# Fitting a nanobody to a Hymenobacter DUF3592 protein

A lone histidine sits on a strand beside proline-rich loops at the site studied here. The target is a DUF3592 domain-containing protein from an unclassified Hymenobacter, possibly just one domain of it, and the binder is a 115-residue nanobody. All structures and binding effects are computed rather than measured, and may be mistaken.

Target: MSGFWAAVREVWLEAPLKYTITLLGLSGFVGYGFYNYYVRGGKLRQQHHYAIATVYKTHWSLKSGKFADSRYTVLGREYEVSADADKLAGQQLVGRRFIVEFYPPDPTIDYLRLDIPVPDSIRAAPPGGWAQPPFYWPGD

Starting nanobody: QVQLQESGGGLVQAGGSLRLSCAVSGISVSTSDLYWYRQAPGKQRELVAIIYPSGYTGYADSAKGRFTISRDNTKNTVYLQMDNLKPEDTAVYYCNALHRADEYWGQGTQVTVSS

Modelled complex:
């Protein structure tokens, strides 16, 4: 009988710690998701410039399908940005150029527009990007 | 007809200061990206500074801490304050305005820093 009660007490003493660790982990995950959605997205919506991102590779995610990985330069520094490329899964993407929206105070806050390819007539972006769209695209 | 005209260049001794001005007409400085570039003899034109429509500024490494870009929207004018000048800052300085894909250049102003 004593072993049973000792086992019950150990389970009850350990359960609050396991729940506490789980809640801290979940709170951190939710806080990270909130930061990414509202804070980073909010800055990009408040202010952004346009640059040219060039796809340098594609890869497959276990859960998400095809991704395009691209690079662009702002004021002499290189940045990387990726986007879901499932709608373009049948196309050769490496070497293709697309519009990227970036936040000038911190270009690591960016968004790759795989729906907006850059025409061959536009060869390069200015060092600081464009403040306004460099060409017309419909359906924004 | 967009026009950019630089002024304020000249000869200055090392450690001195100059303020360049760029008077802009035909477009608003408040809605354009405004740049300062420079080109020393025998070298490629290089970025010095940018001011974005939001007022955020960027600088090349050679200019950080010594040069300040600013603008006056009511005068439609962009400035470059250059402090602690060095002989290697000797160049023709150009004002550049960018609106969408349209790019406009001034004629440049000579800055010469003697040792």
């Amino acid at each position: 009988m004593s072993g049973f009660w000792a086992a019950v007490r150990e389970v009850w003493l350990e359960a609050p710690l396991k729940y506490t660790i789980t809640l801290l982990g979940l709170s951190g995950f939710v806080g990270y998701g909130f930061y990414n959605y509202y804070v980073r997205g909010g800055k990009l919506r408040q202010q952004h410039h346009y640059a040219i991102a060039t796809v340098y590779k594609t890869h497959w995610s276990l859960k998400s399908g095809k991704f395009a990985d691209s690079r662009y330069t702002v004021l002499g520094r290189e940045y990387e940005v990726s986007a879901d490329a499932d709608k373009l899964a049948g196309q050769q993407l490496v070497g293709r150029r697309f519009i990227v929206e970036f936040y000038p105070p911190d270009p690591t806050i960016d968004y790759l527009r795989l729906d907006i390819p850059v025409p061959d007539s536009i060869r390069a972006a200015p060092p600081g990007g464009w403040a306004q769209p460099p060409f017309y695209w419909p359906g924004d | 007809q967009v026009q950019l005209q630089e002024s304020g260049g000249g000869l200055v001794q090392a450690g001195g200061s100059l303020r360049l001005s760029c008077a802009v007409s035909g477009i608003s400085v408040s809605t354009s990206d405004l740049y300062w570039y420079r080109q020393a003899p025998g070298k490629q034109r290089e970025l010095v500074a940018i001011i974005y429509p939001s007022g955020y500024t960027g600088y090349a490494d050679s200019a950080k801490g010594r040069f300040t870009i600013s603008r006056d929207n009511t005068k439609n004018t962009v400035y470059l304050q250059m402090d602690n000048l060095k002989p290697e800052d000797t160049a023709v300085y150009y004002c550049n305005a960018l609106h969408r894909a349209d790019e406009y250049w001034g004629q440049g102003t000579q800055v010469t820093v003697s040792s």

Numbering runs sequentially along each chain, without an antibody scheme. Each step makes a mutation in the incumbent, the best binder so far, within its variable loops (CDR1, CDR2 and CDR3).

## Step 1

Q: After L to A at position 98, is the binder predicted to attach better?

A: No, far less well. In CDR3, L98 rests against target P126, whereas the alanine variant finds no reliable placement. Alanine is probably too short to reach the proline ring. L98 stays.

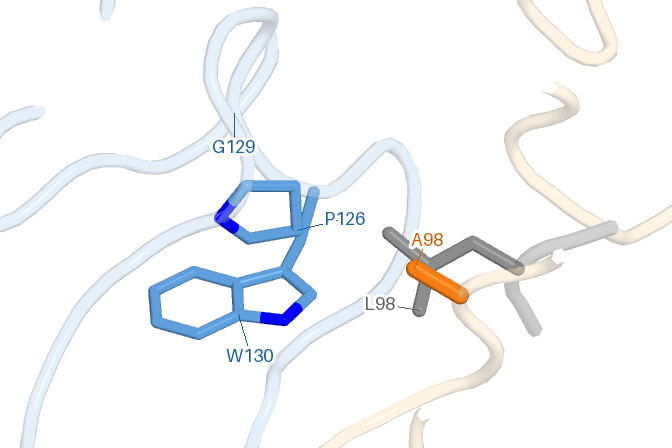
L to A at position 98, with the old side chain gray, the new one orange, and target P126, G129 and W130 blue. These views use one predicted model apiece and draw its polar contacts as dashes; only those that persist from model to model count as bonds in the text.

## Step 2

Q: Does the variant with H to T at position 99 bind more tightly in the model?

A: Yes, more tightly, and it becomes the incumbent. H99 in CDR3 only grazes target Q132, and T99 makes no lasting contact. Elsewhere, binder framework residues Y37 and L47 gain packing against target P127 and L75, respectively. The benefit may be indirect, through a change in how the nanobody sits.

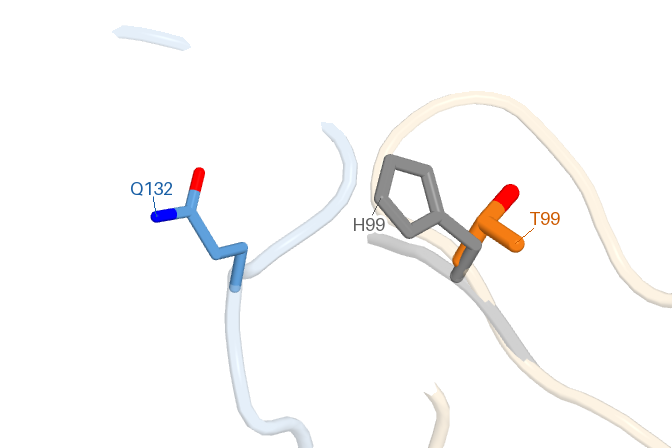
H to T at position 99, beside target Q132.

## Step 3

Q: With R to Y at position 100, would the binder hold on more firmly?

A: No, the predicted hold is far weaker. In this incumbent, CDR3's R100 packs against and hydrogen-bonds to target Q132 and Y136, bonds to the F135 backbone, and forms a salt bridge with D140. The variant has no convincing pose, perhaps because tyrosine lacks arginine's charge and flexible reach.

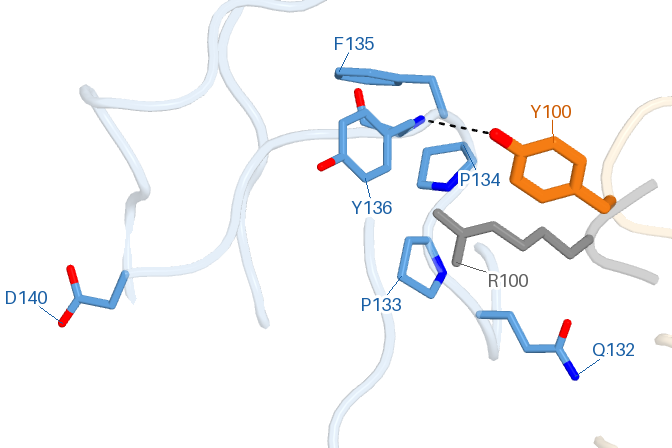
R to Y at position 100, with target Q132, F135, Y136 and D140.

## Step 4

Q: Is attachment expected to improve after D to V at position 33?

A: No, it is far worse. D33 in CDR1 hydrogen-bonds to the target's histidine, H49, and to the backbone of A131, a residue it also packs against. Valine's side chain cannot form hydrogen bonds, which may explain why the variant has no dependable placement.

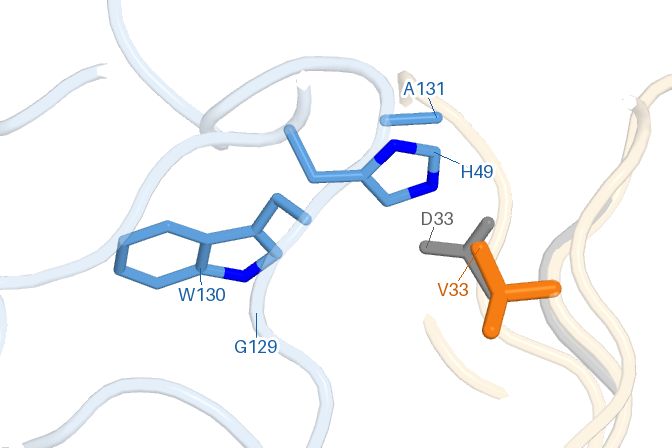
D to V at position 33, laid onto the earlier pose, with target H49 and A131.

## Step 5

Q: Does Y to F at position 52 tighten predicted binding?

A: No, it loosens it greatly. Y52 in CDR2 nestles against target H49, P104 and G128 and hydrogen-bonds to the G128 backbone. Phenylalanine lacks only the hydroxyl, yet the pose becomes uncertain, suggesting that this bond helps anchor the binder.

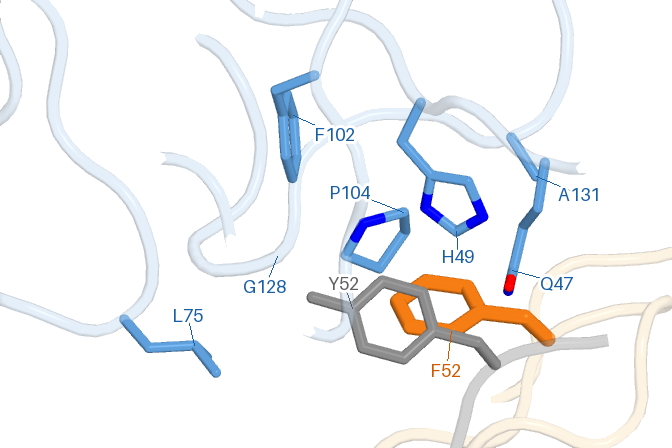
Y to F at position 52, near target H49, P104 and G128.

## Step 6

Q: Would Y to T at position 52 give a firmer hold?

A: No, the computed hold is much weaker. No clear arrangement replaces Y52's contacts with target H49, P104 and G128. Threonine has a hydroxyl, but is probably too short to deliver it to G128 or fill the ring's space.

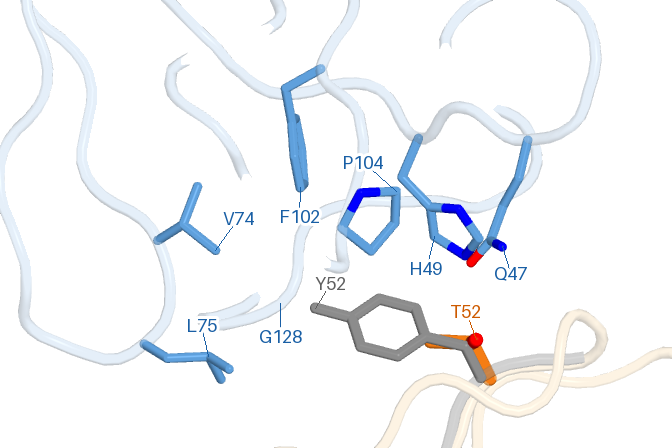
Y to T at position 52, overlaid on the earlier pose, with target H49, P104 and G128.

## Step 7

Q: After R to V at position 100, does the modelled binder attach better?

A: No, far less well. R100 reaches along the target from Q132 to D140, while the valine variant cannot be placed with confidence. A short, nonpolar side chain seems a poor substitute on this stretch, which offers polar partners.

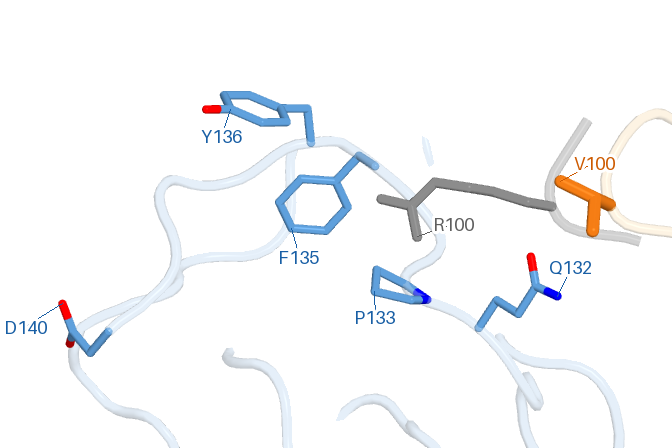
R to V at position 100, with target Q132, F135, Y136 and D140.

## Step 8

Q: Does the variant with D to S at position 33 bind more tightly than the incumbent?

A: No, it is predicted to bind far less tightly. D33's bonds to target H49 and A131 give way to an unresolved pose. Serine can hydrogen-bond, so polarity alone appears insufficient. Aspartate's reach, charge or both may matter.

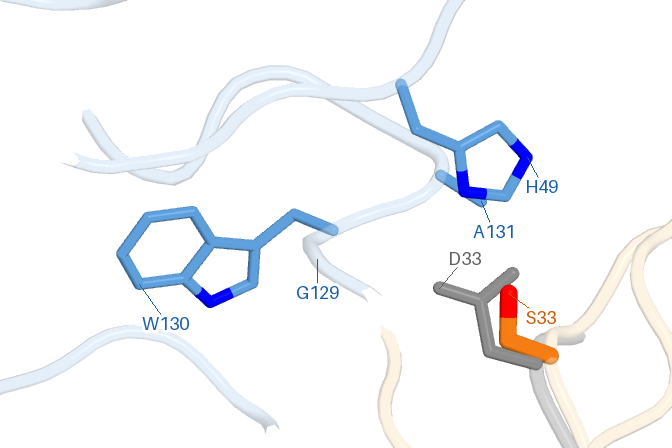
D to S at position 33, near target H49, W130 and A131.

## Step 9

Q: With Y to V at position 35, would the predicted grip be firmer?

A: No, far less firm. Y35 in CDR1 lies against target P126 and P127 and hydrogen-bonds to the G128 backbone. Aromatic rings pack well against prolines, and valine has neither ring nor hydroxyl, a plausible reason that no trustworthy pose emerges.

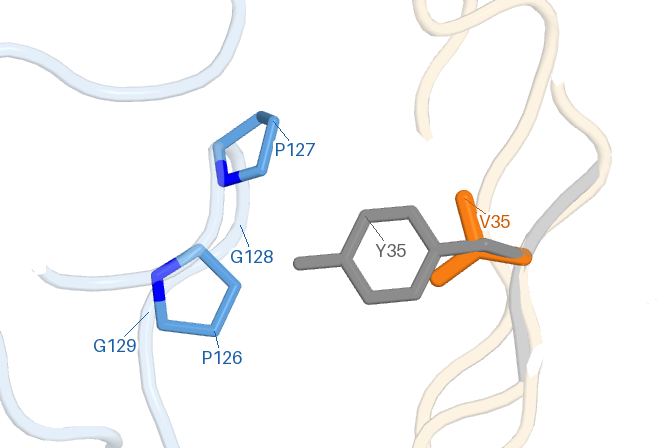
Y to V at position 35, laid onto the earlier pose, with target P126, P127 and G128.

## Step 10

Q: Does Y to L at position 52 improve computed attachment?

A: No, it worsens sharply. Y52's fit against target H49, P104 and G128 has no well-defined counterpart in the variant. Leucine's hydrophobic bulk apparently cannot replace a flat ring tipped with a hydroxyl. The incumbent still carries T99 as its only mutation.

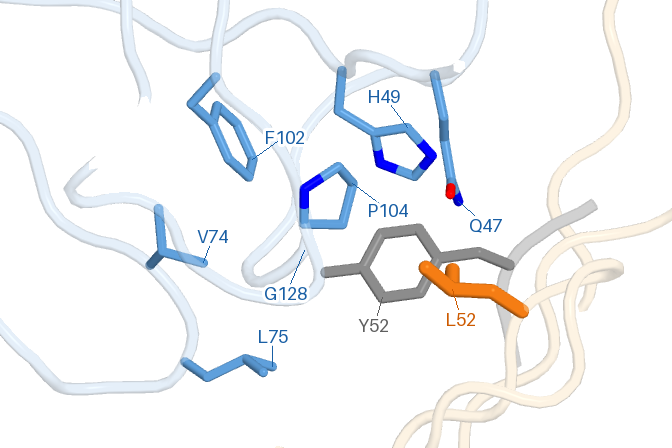
Y to L at position 52, among target H49, P104 and G128.

## Step 11

Q: Is the variant with L to Q at position 98 expected to bind more tightly?

A: Yes, more tightly, so Q98 joins T99 in the incumbent. Glutamine packs against target P126, as leucine does. Together with the alanine result, this suggests that reach matters here, although the contacts do not explain glutamine's advantage over leucine.

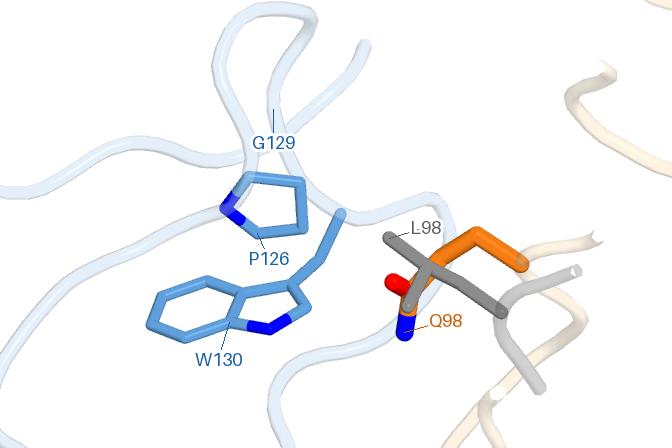
L to Q at position 98, with target P126, G129 and W130.

## Step 12

Q: With Q98 in place, would Y to F at position 52 make the hold firmer?

A: No, the modelled hold is again far weaker. Y52 still touches target H49, P104 and G128 in this incumbent, and removing the hydroxyl again leaves the placement uncertain. Its bond to G128 appears to remain important.

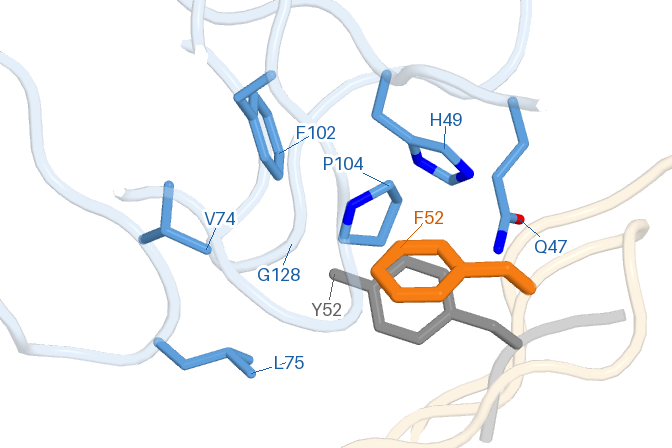
Y to F at position 52, beside target H49, P104 and G128.

## Step 13

Q: Does the Q98 incumbent attach better after R to Y at position 100?

A: No, predicted attachment is far poorer. R100 now only packs against target Q132, yet the tyrosine variant still has no settled pose. Losing the salt bridge seen earlier therefore cannot be the whole explanation, and the remaining contact does not readily account for so large a drop.

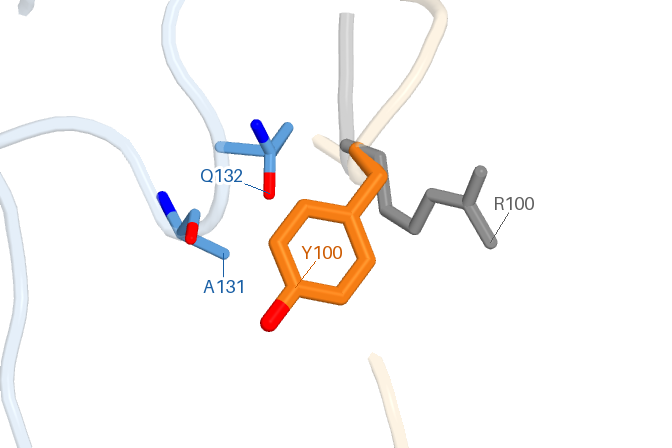
R to Y at position 100, overlaid on the earlier pose, with target A131 and Q132.

## Step 14

Q: Does P to D at position 53 give tighter computed binding?

A: Yes, tighter, and D53 is carried forward. P53 in CDR2 has no consistent target contact in the incumbent, while D53 just brushes target H49 and A131. An acid near the histidine or a more flexible loop might help, but such light contacts leave the cause open.

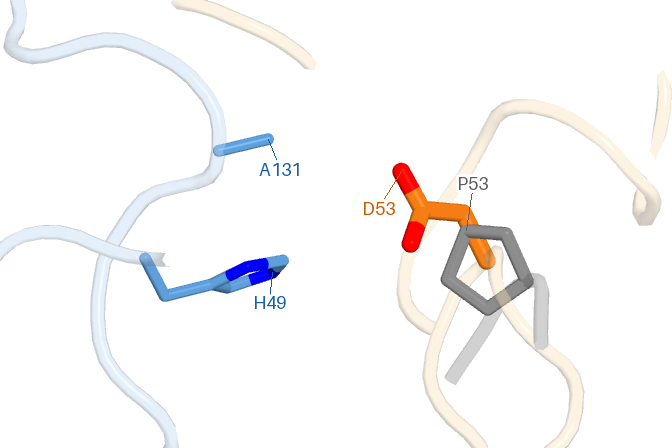
P to D at position 53, near target H49 and A131.

## Step 15

Q: With D53 present, would D to V at position 33 strengthen the hold?

A: No, the predicted hold is less firm, so D33 stays. D33 packs against and hydrogen-bonds to target H49, which V33 only skims. However, binder D53 now bonds to H49, and binder R100 gains a hydrogen bond to target Q132 and packing against Y136. D53 may partly stand in for D33, which would fit the milder loss than in step 4.

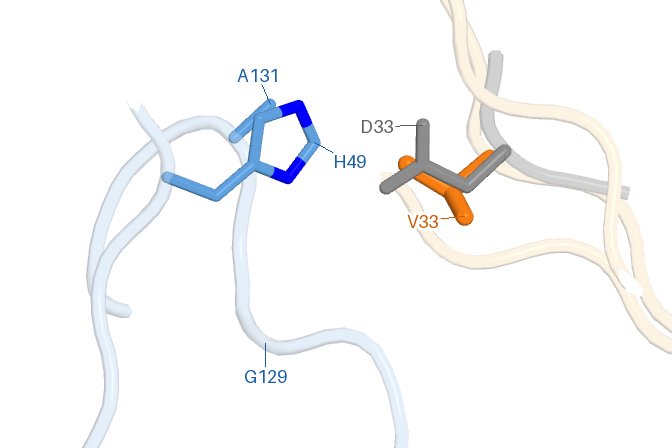
D to V at position 33, with target H49, G129 and A131.

## Step 16

Q: Is the variant with Y to R at position 56 predicted to bind more tightly?

A: No, far less tightly, and Y56 is kept. This CDR2 tyrosine leans on target P104 and P105, whereas the arginine variant has no reliable pose. A flexible, charged chain probably covers these prolines less well than an aromatic face does.

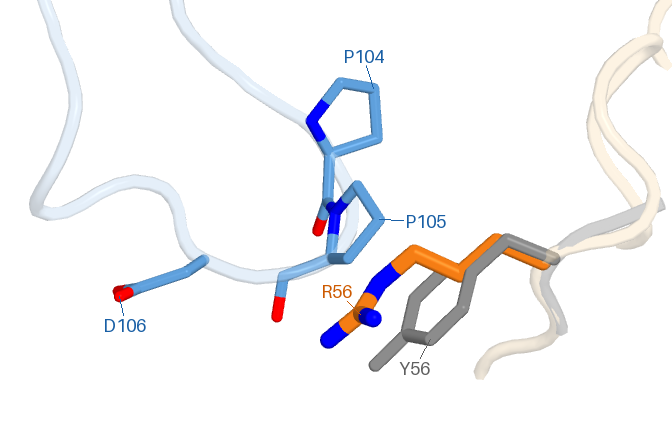
Y to R at position 56, laid onto the earlier pose, with target P104, P105 and D106.

## What this target wants from a binder

The best design combines P to D at position 53, L to Q at position 98 and H to T at position 99. It is predicted to bind far better than the start, with moderate confidence in its modelled interface.

Final nanobody: QVQLQESGGGLVQAGGSLRLSCAVSGISVSTSDLYWYRQAPGKQRELVAIIYDSGYTGYADSAKGRFTISRDNTKNTVYLQMDNLKPEDTAVYYCNAQTRADEYWGQGTQVTVSS

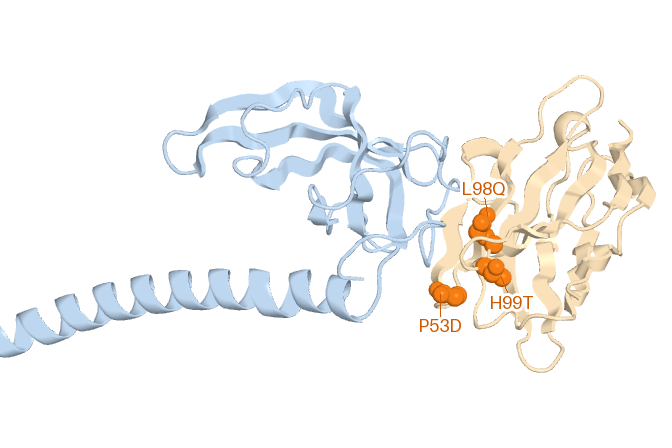
The final complex, with the target pale blue, the binder pale orange, and side chains that differ from the start as orange spheres.

The predictions favor binder tyrosines against the target's proline-rich loops: Y35 on P127, Y52 against H49 and P104, and Y56 on P104 and P105. Y35 and Y52 also hydrogen-bond to the backbone of target G128, and at position 52 the ring alone is not enough.

They also favor aspartate at binder position 33 to bond with target H49, another aspartate nearby at 53, and arginine at 100 against target Q132. Glutamine is the best residue tried at 98, against target P126, while threonine at 99 seems to help indirectly. Binder L47 and I50 cover target L75, and binder K64 lies near the like-charged target R77, but these positions remain untested.

The changes to avoid, according to the predictions, are shrinking position 98 to alanine, replacing D33 with valine or serine, exchanging R100 for tyrosine or valine, and giving up the tyrosines at 35, 52 or 56.